Side-chain swaps in a minibinder against profilin

The starting design was a 68-residue minibinder with three helices, and it lay against its target, profilin, mainly through the third.

Target sequence: MAGWNAYIDNLMADGTCQDAAIVGYKDSPSVWAAVPGKTFVNITPAEVDILVGKDRSSFFVNGLTLGGQKCSVIRDSLLQDGEFTMDLRTKSTGGAPTFNITVTMTAKTLVLLMEINVHLPKFDQDFFFSFLVKLGV

Starting design: SEDEEEVIRALAKFAEEVEELARRGLDDEIQEAAERMTEIVRRKLGPDSPVAGRYIRGLWFYAIKFIR

Backbone model:
Amino acid sequence: MAGWNAYIDNLMADGTCQDAAIVGYKDSPSVWAAVPGKTFVNITPAEVDILVGKDRSSFFVNGLTLGGQKCSVIRDSLLQDGEFTMDLRTKSTGGAPTFNITVTMTAKTLVLLMEINVHLPKFDQDFFFSFLVKLGV
Amino acid sequence: SEDEEEVIRALAKFAEEVEELARRGLDDEIQEAAERMTEIVRRKLGPDSPVAGRYIRGLWFYAIKFIR
Repeated sequence: MAGWNAYIDNLMADGTCQDAAIVGYKDSPSVWAAVPGKTFVNITPAEVDILVGKDRSSFFVNGLTLGGQKCSVIRDSLLQDGEFTMDLRTKSTGGAPTFNITVTMTAKTLVLLMEINVHLPKFDQDFFFSFLVKLGV
Repeated sequence: SEDEEEVIRALAKFAEEVEELARRGLDDEIQEAAERMTEIVRRKLGPDSPVAGRYIRGLWFYAIKFIR
């Protein structure tokens, strides 16, 4: 998709994330842009369908995958008006580190961000929105 | 800081512009506004500043919410 790579670069601008993707979830789900050579670039339509599906409970028990990476669902407000976010954490075997993932839903897309390290604060789109509310916009 | 206050005021104008462009379905213009605002942030706060990075991520997150 023309132009969507600029969104990836700039969403990564604060140095807190190791992976990012913008994913179309309507009609024929697909990755519109992602960090190359990482995990999110391999997200499949079936994985997208689970994220935006009406069943909001099974993935808390079973987990889900993103680009084949197994994840636990920590909090789900993806379809919640006024929230539109979902928090995930990668599952680890063999003592490998885990990373937090934030999924945000927009009118056309899912925006996915994976943090560099579990000790960094999560990015939340509400941070920026709250910031503009303080400005009186 | 004075530069940060200027960026915040410019971001308020940017937010209004994005919302108007979104009402008109002008997605390419939204991206162009985000690029212009990014350059302002980099100029005022330093291109490699962590503070600049926070504002840049935030303004692009705001823009993408309005793409139709």

Every structure and binding outcome described here was predicted by computation rather than measured.

On binder helix 3, Trp60, Phe61 and Ile64 covered a largely hydrophobic surface that included target Trp4, Tyr7, Leu11 and Val111, while binder Leu59 and Tyr62 met target Phe128. Salt bridges joined binder Arg57 to target Asp14 and binder Asp27 to target Lys108. Each trial made swaps in the baseline, the best binder design up to that point, and was compared with it.

Trial 1, p.Glu19Ser + p.Gln31Glu, was predicted to be very damaging. Binder position 19 had no lasting contact either way. Binder Gln31 had donated a hydrogen bond to the backbone of target Gly3, whereas glutamate kept only the contact with target Tyr7. A carboxylate cannot donate that bond, which may explain part of the loss.

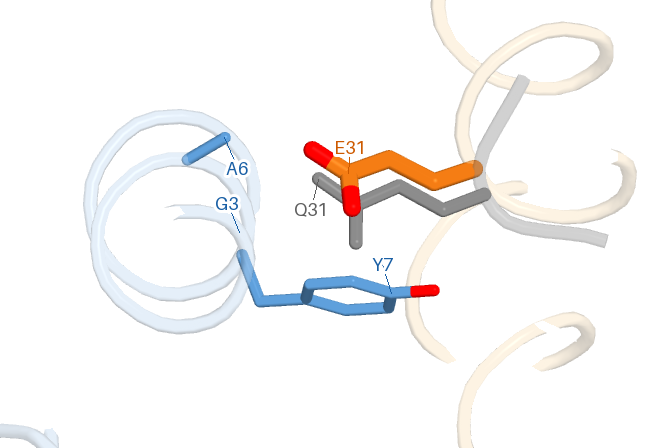
The p.Gln31Glu swap, old side chain in gray and new in orange, with target Gly3, Ala6 and Tyr7 in blue. Here and below, any dashes link polar atoms that lie close in one sampled model; the text counts only contacts that most of the models share.

Trial 2, p.Glu16Tyr + p.Gly53Asp + p.Lys65Glu, gave a much poorer predicted binder that could not be placed reliably. All three original residues had only grazed profilin. Binder position 53 lay near target Asp14, so charge repulsion was one possible cause.

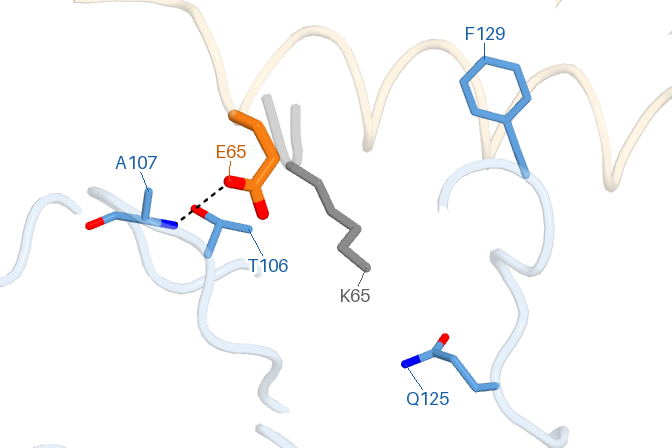
The p.Lys65Glu swap with target Thr106, Ala107, Gln125 and Phe129.

In trial 3, p.Gly58Phe + p.Ile64Thr was predicted to be highly harmful, leaving no trustworthy binding mode. Binder Ile64 had nestled among target Trp4, Tyr7, Ile22 and Val111, a pocket probably ill suited to a smaller, polar threonine. The new ring at binder position 58 may also have crowded target Phe128.

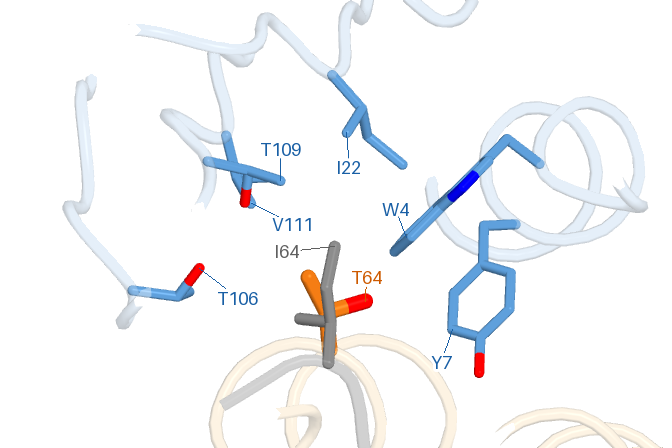
The p.Ile64Thr swap amid target Trp4, Tyr7, Ile22 and Val111.

Trial 4, p.Glu19Gln + p.Thr38Val + p.Leu59Phe, was expected to yield a far weaker binder, and its placement was uncertain. Of the three binder residues, only Leu59 had made a firm contact, with target Phe128. A bulkier ring might not have fitted there, though that swap was never tested alone.

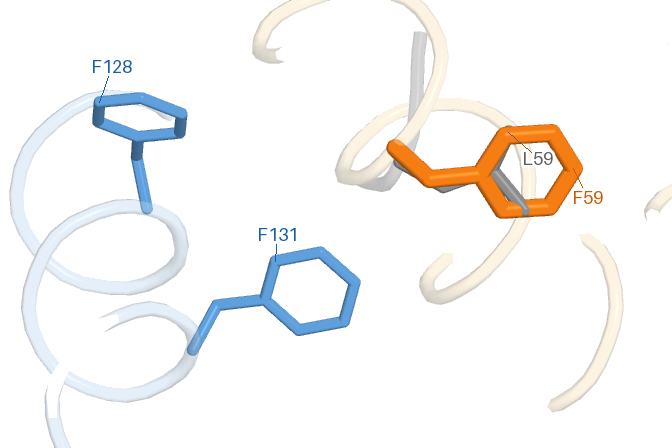
The p.Leu59Phe swap beside target Phe128 and Phe131.

Trial 5, p.Arg42Lys, was predicted to be tolerated but brought no gain, so the baseline stood. The swap preserved the charge and gave up only a faint contact with target Asn10, while binder Tyr55 picked up target Phe128.

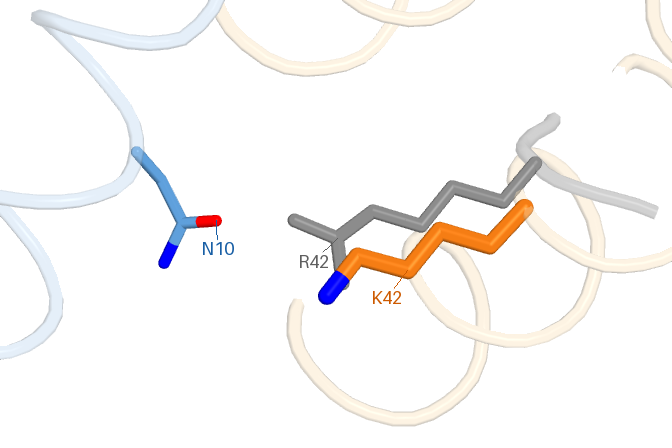
The p.Arg42Lys swap with target Asn10.

In trial 6, p.Ala12Leu + p.Ala63Lys was predicted to be severely damaging, and no dependable complex emerged. Binder Ala12 had brushed target Leu135 and Val137, and binder Ala63 had brushed target Tyr7. Either site may have lacked room for a longer side chain.

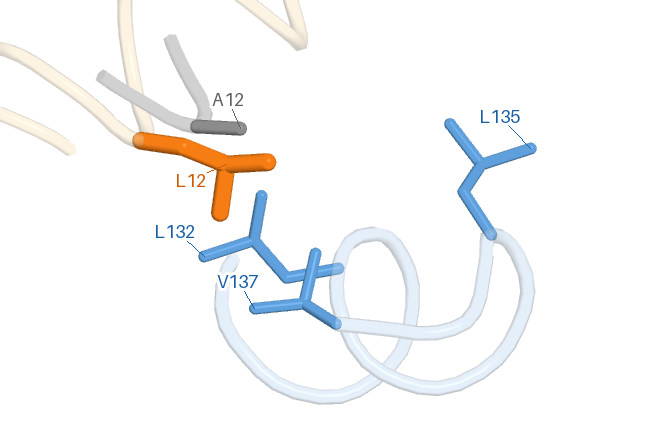
The p.Ala12Leu swap near target Leu132, Leu135 and Val137.

Trial 7, p.Phe61Tyr + p.Tyr62Ile + p.Lys65Ser, produced a poorer predicted binder. Binder Tyr61 kept target Leu11, Thr104 and Val111 but lost target Leu113 and Gln125, and binder Ile62 no longer reached target Phe128 or Leu132. Binder position 65 remained peripheral. A hydroxyl in a mostly nonpolar site could have been costly, but the three effects were inseparable.

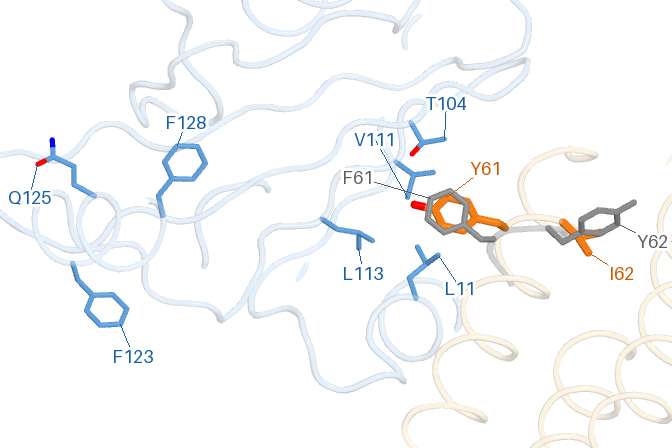
The p.Phe61Tyr + p.Tyr62Ile swaps with target Leu11, Val111, Leu113 and Phe128.

Trial 8, p.Tyr62Phe, was predicted to be advantageous and became the baseline. Binder Tyr62 had rested against target Phe128 and Leu132, yet phenylalanine, which lacks only the hydroxyl, held no consistent contact. The contacts did not explain the gain.

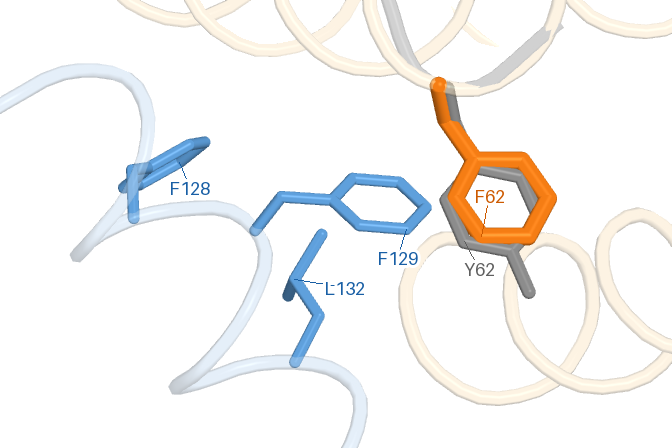
The p.Tyr62Phe swap with target Phe128, Phe129 and Leu132.

Trial 9, p.Tyr55Ile + p.Ile56Leu + p.Arg57Ala, was expected to give a much weaker binder. Binder Ala57 still touched target Leu11 and Asp14 but could form neither the salt bridge to that aspartate nor the hydrogen bond to target Thr16. Binder Leu56 loosened from target Asn10 and Ala13, and binder position 55 was unengaged before and after. Both the lost polar bonds and the looser fit plausibly contributed.

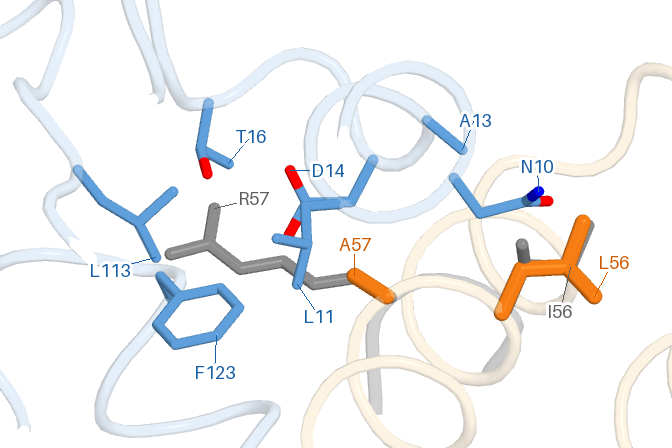
The p.Ile56Leu + p.Arg57Ala swaps with target Asn10, Ala13, Asp14 and Thr16.

In trial 10, p.Ala15Met + p.Arg57Lys was predicted to be helpful, and both swaps were carried forward. Binder Lys57, still long and positive, retained the bonds to target Asp14 and Thr16 and added contact with target Phe123. Binder Met15 just reached target Leu132. Either swap could have supplied the benefit.

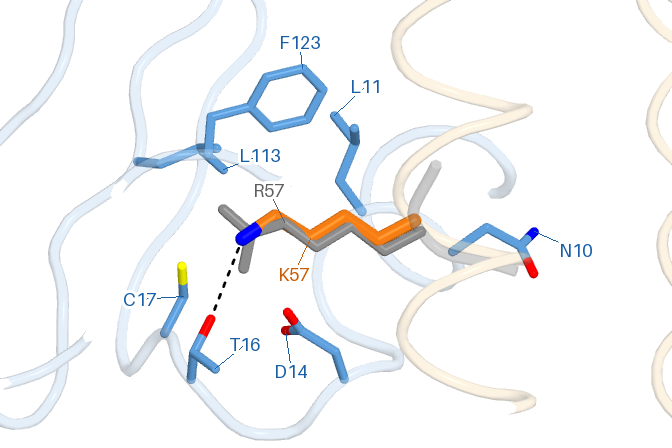
The p.Arg57Lys swap with target Leu11, Asp14, Thr16 and Phe123.

Trial 11, p.Trp60Gln, was predicted to be very harmful, with no reliable docking. Binder Trp60 had spread across target Ala6, Tyr7 and Asn10. This lone swap suggested that a flexible, polar amide could not replace the broad ring against that target helix.

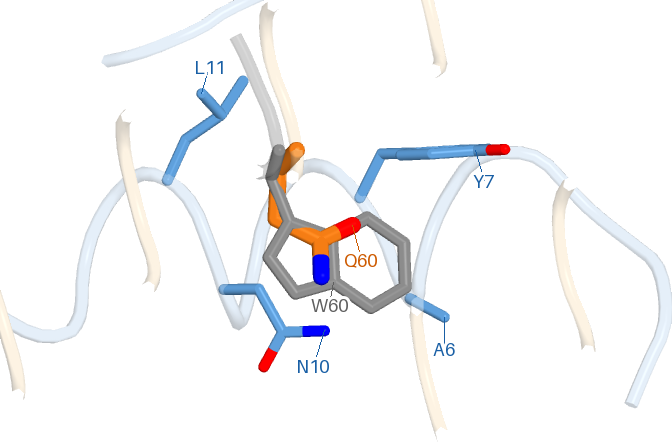
The p.Trp60Gln swap beside target Ala6, Tyr7 and Asn10.

Trial 12, p.Met15Leu + p.Arg54Tyr, made a poorer predicted binder. Binder Leu15 settled against target Leu132, and binder position 54 traded target Phe127 for target Phe123 and Phe128. Binder Tyr55 and Phe61 also gained contacts, so the decline had no evident structural cause; added packing did not guarantee improvement.

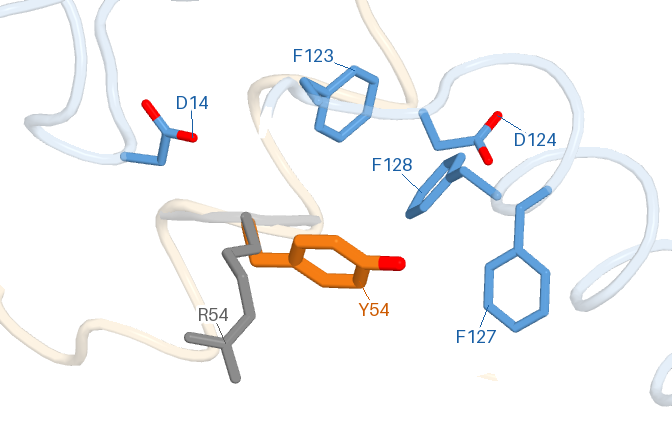
The p.Arg54Tyr swap with target Phe123, Phe127 and Phe128.

In trial 13, p.Ile56Met + p.Arg68Lys was predicted to be strongly damaging. Binder Met56 kept target Ala13 but lost target Asn10, which now hydrogen-bonded to binder Trp60. The backbone hydrogen bond from binder position 68 to target Lys108 also disappeared. Branched isoleucine may have fitted the target helix better, although either loss could have mattered.

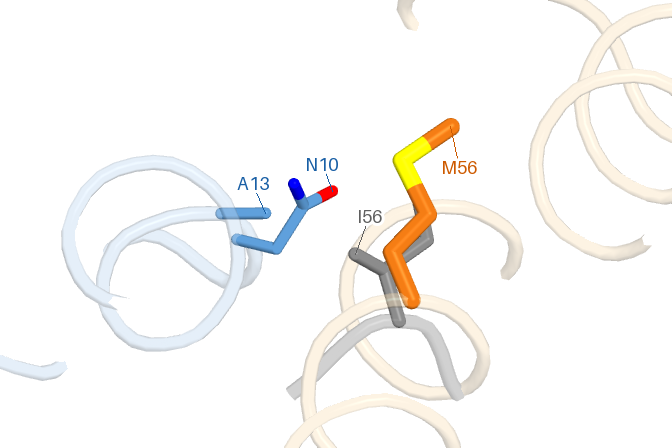
The p.Ile56Met swap beside target Asn10 and Ala13.

Trial 14, p.Glu5Pro + p.Ile64Met, was expected to make a far weaker binder. Methionine touched the same pocket residues as isoleucine, but binder Asp27 lost its salt bridge to target Lys108. Binder Pro5 gave up a glancing contact with target Leu135 and, lacking a backbone amide hydrogen, may have disturbed helix 1.

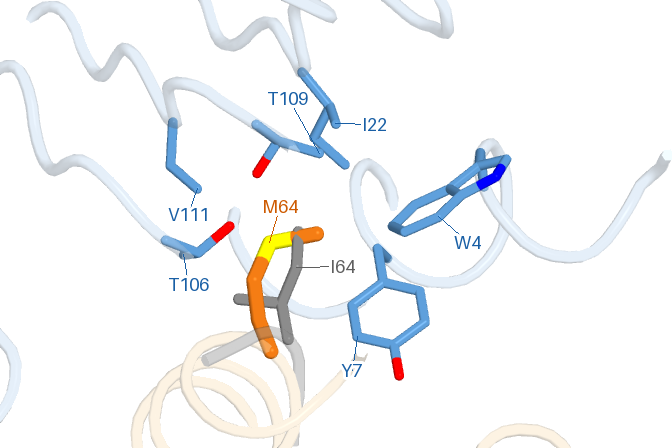
The p.Ile64Met swap amid target Trp4, Tyr7, Ile22 and Val111.

Trial 15, p.Leu11Val, was predicted to be harmless, though no better, and was not kept. The shorter binder side chain exchanged target Phe128 for target Phe131, apparently an even trade of hydrophobic contacts.

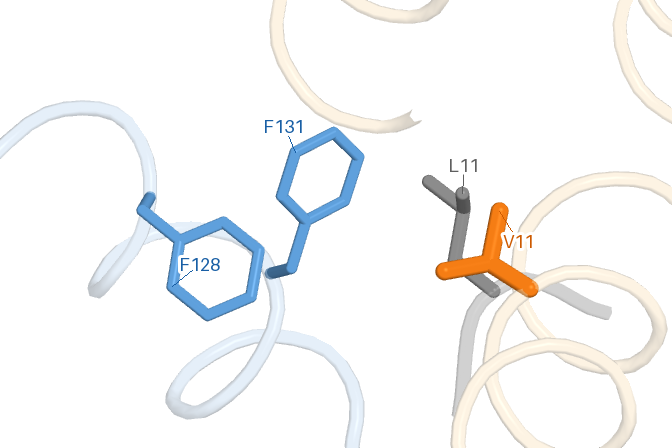
The binder's p.Leu11Val swap with target Phe128 and Phe131.

Trial 16, p.Lys65Ser, gave a much poorer predicted binder. Binder Lys65 had merely skimmed target Thr104, Thr106 and Gln125, and serine skimmed only target Thr106. Elsewhere, binder Phe61 gained target Phe128, but the bridge from binder Asp27 to target Lys108 broke. The lysine may therefore have helped indirectly to seat the binder.

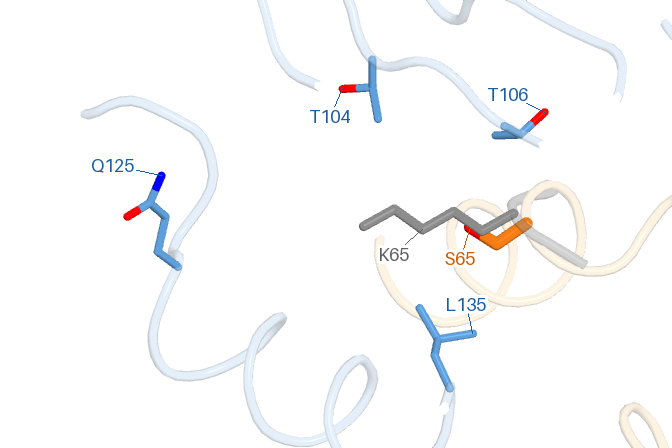
The p.Lys65Ser swap near target Thr104, Thr106 and Gln125.

Trial 17, p.Leu11Val + p.Ile64Leu + p.Phe66Glu, was expected to give a stronger binder, and all three swaps entered the baseline. Binder Leu64 kept the contacts with target Trp4, Tyr7, Ile22 and Val111, binder Val11 let go of target Phe128, and binder position 66 stayed off the interface. Since the valine alone had been neutral, a better pocket fit or a more polar outer surface seemed likelier explanations, but neither was isolated.

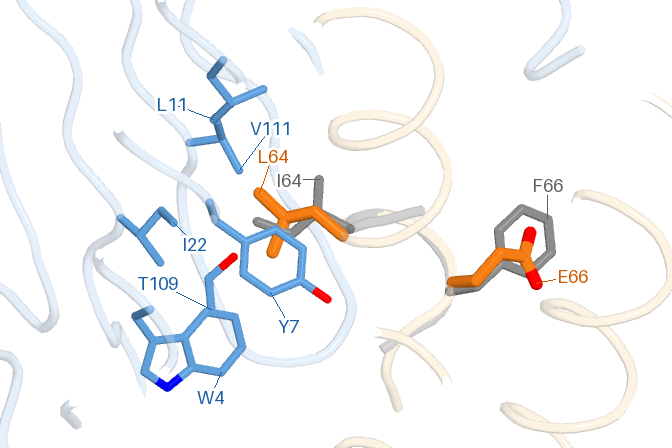
The p.Ile64Leu + p.Phe66Glu swaps with target Trp4, Tyr7, Ile22 and Val111.

In trial 18, p.Arg54Phe + p.Trp60Glu was predicted to be severely harmful, and the complex became uncertain. Binder Arg54 had only grazed target Asp14. As in trial 11, removing the tryptophan from target Ala6, Tyr7 and Asn10 was the probable cause.

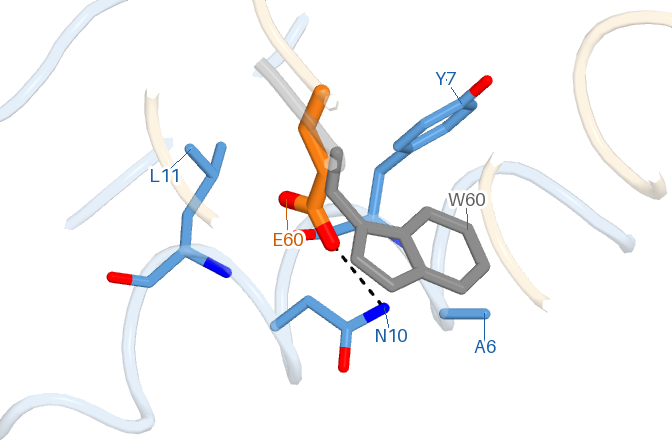
The p.Trp60Glu swap beside target Ala6, Tyr7 and Asn10.

Trial 19, p.Met15Leu + p.Lys57Pro, was predicted to be damaging. The binder shifted, and its Leu15 lightly touched target Leu132 and Val137. Binder Pro57 lay against target Leu11, Ala13 and Asp14 without the salt bridge or the hydrogen bond to target Thr16. That loss echoed trial 9, and proline may also have strained helix 3.

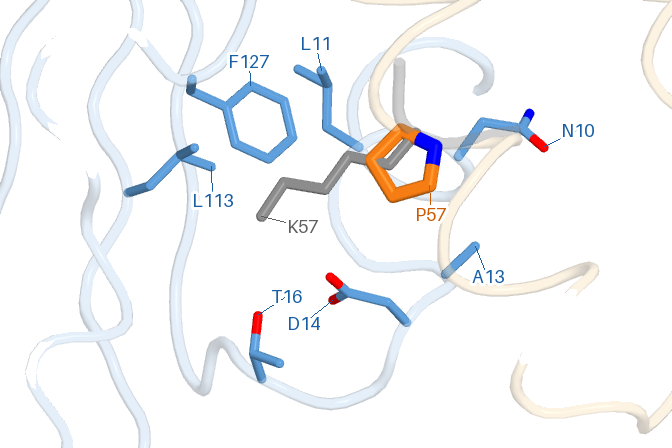
The p.Lys57Pro swap with target Leu11, Ala13, Asp14 and Thr16.

The best design came from trial 17 and was a far better predicted binder than the start, with a confidently modelled interface. It carried p.Leu11Val + p.Ala15Met + p.Arg57Lys + p.Tyr62Phe + p.Ile64Leu + p.Phe66Glu.

Final design: SEDEEEVIRAVAKFMEEVEELARRGLDDEIQEAAERMTEIVRRKLGPDSPVAGRYIKGLWFFALKEIR

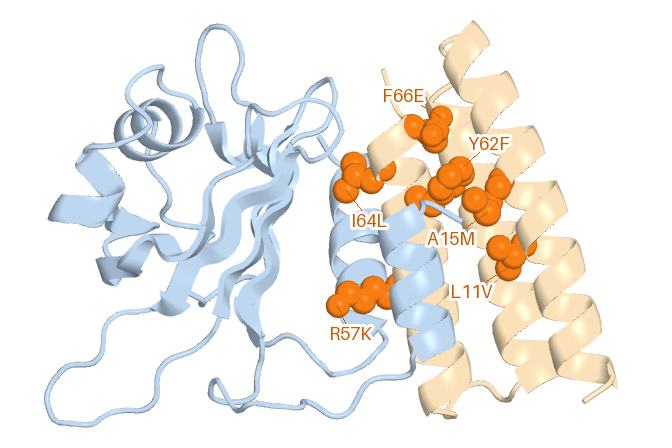
The whole final complex, with profilin pale blue, the binder pale orange and side chains that differ from the start as orange spheres.

The predictions favored an interface carried by binder helix 3: tryptophan at 60 across target Ala6, Tyr7 and Asn10, phenylalanine at 61 against target Leu11 and Val111, and leucine or isoleucine at 64 in the pocket beside target Trp4. They also favored a long, positive side chain at binder position 57 for target Asp14 and Thr16, lysine at 65, and phenylalanine over tyrosine at 62. On less direct evidence, they supported keeping binder Ile56, Gln31 and the salt bridge from Asp27 to target Lys108. They argued against replacing the tryptophan with a polar residue or shortening binder Lys65 to serine and, from combined swaps only, against removing the charge at binder position 57, introducing helical prolines, or enlarging binder Ala12, Gly53, Gly58 and Ala63.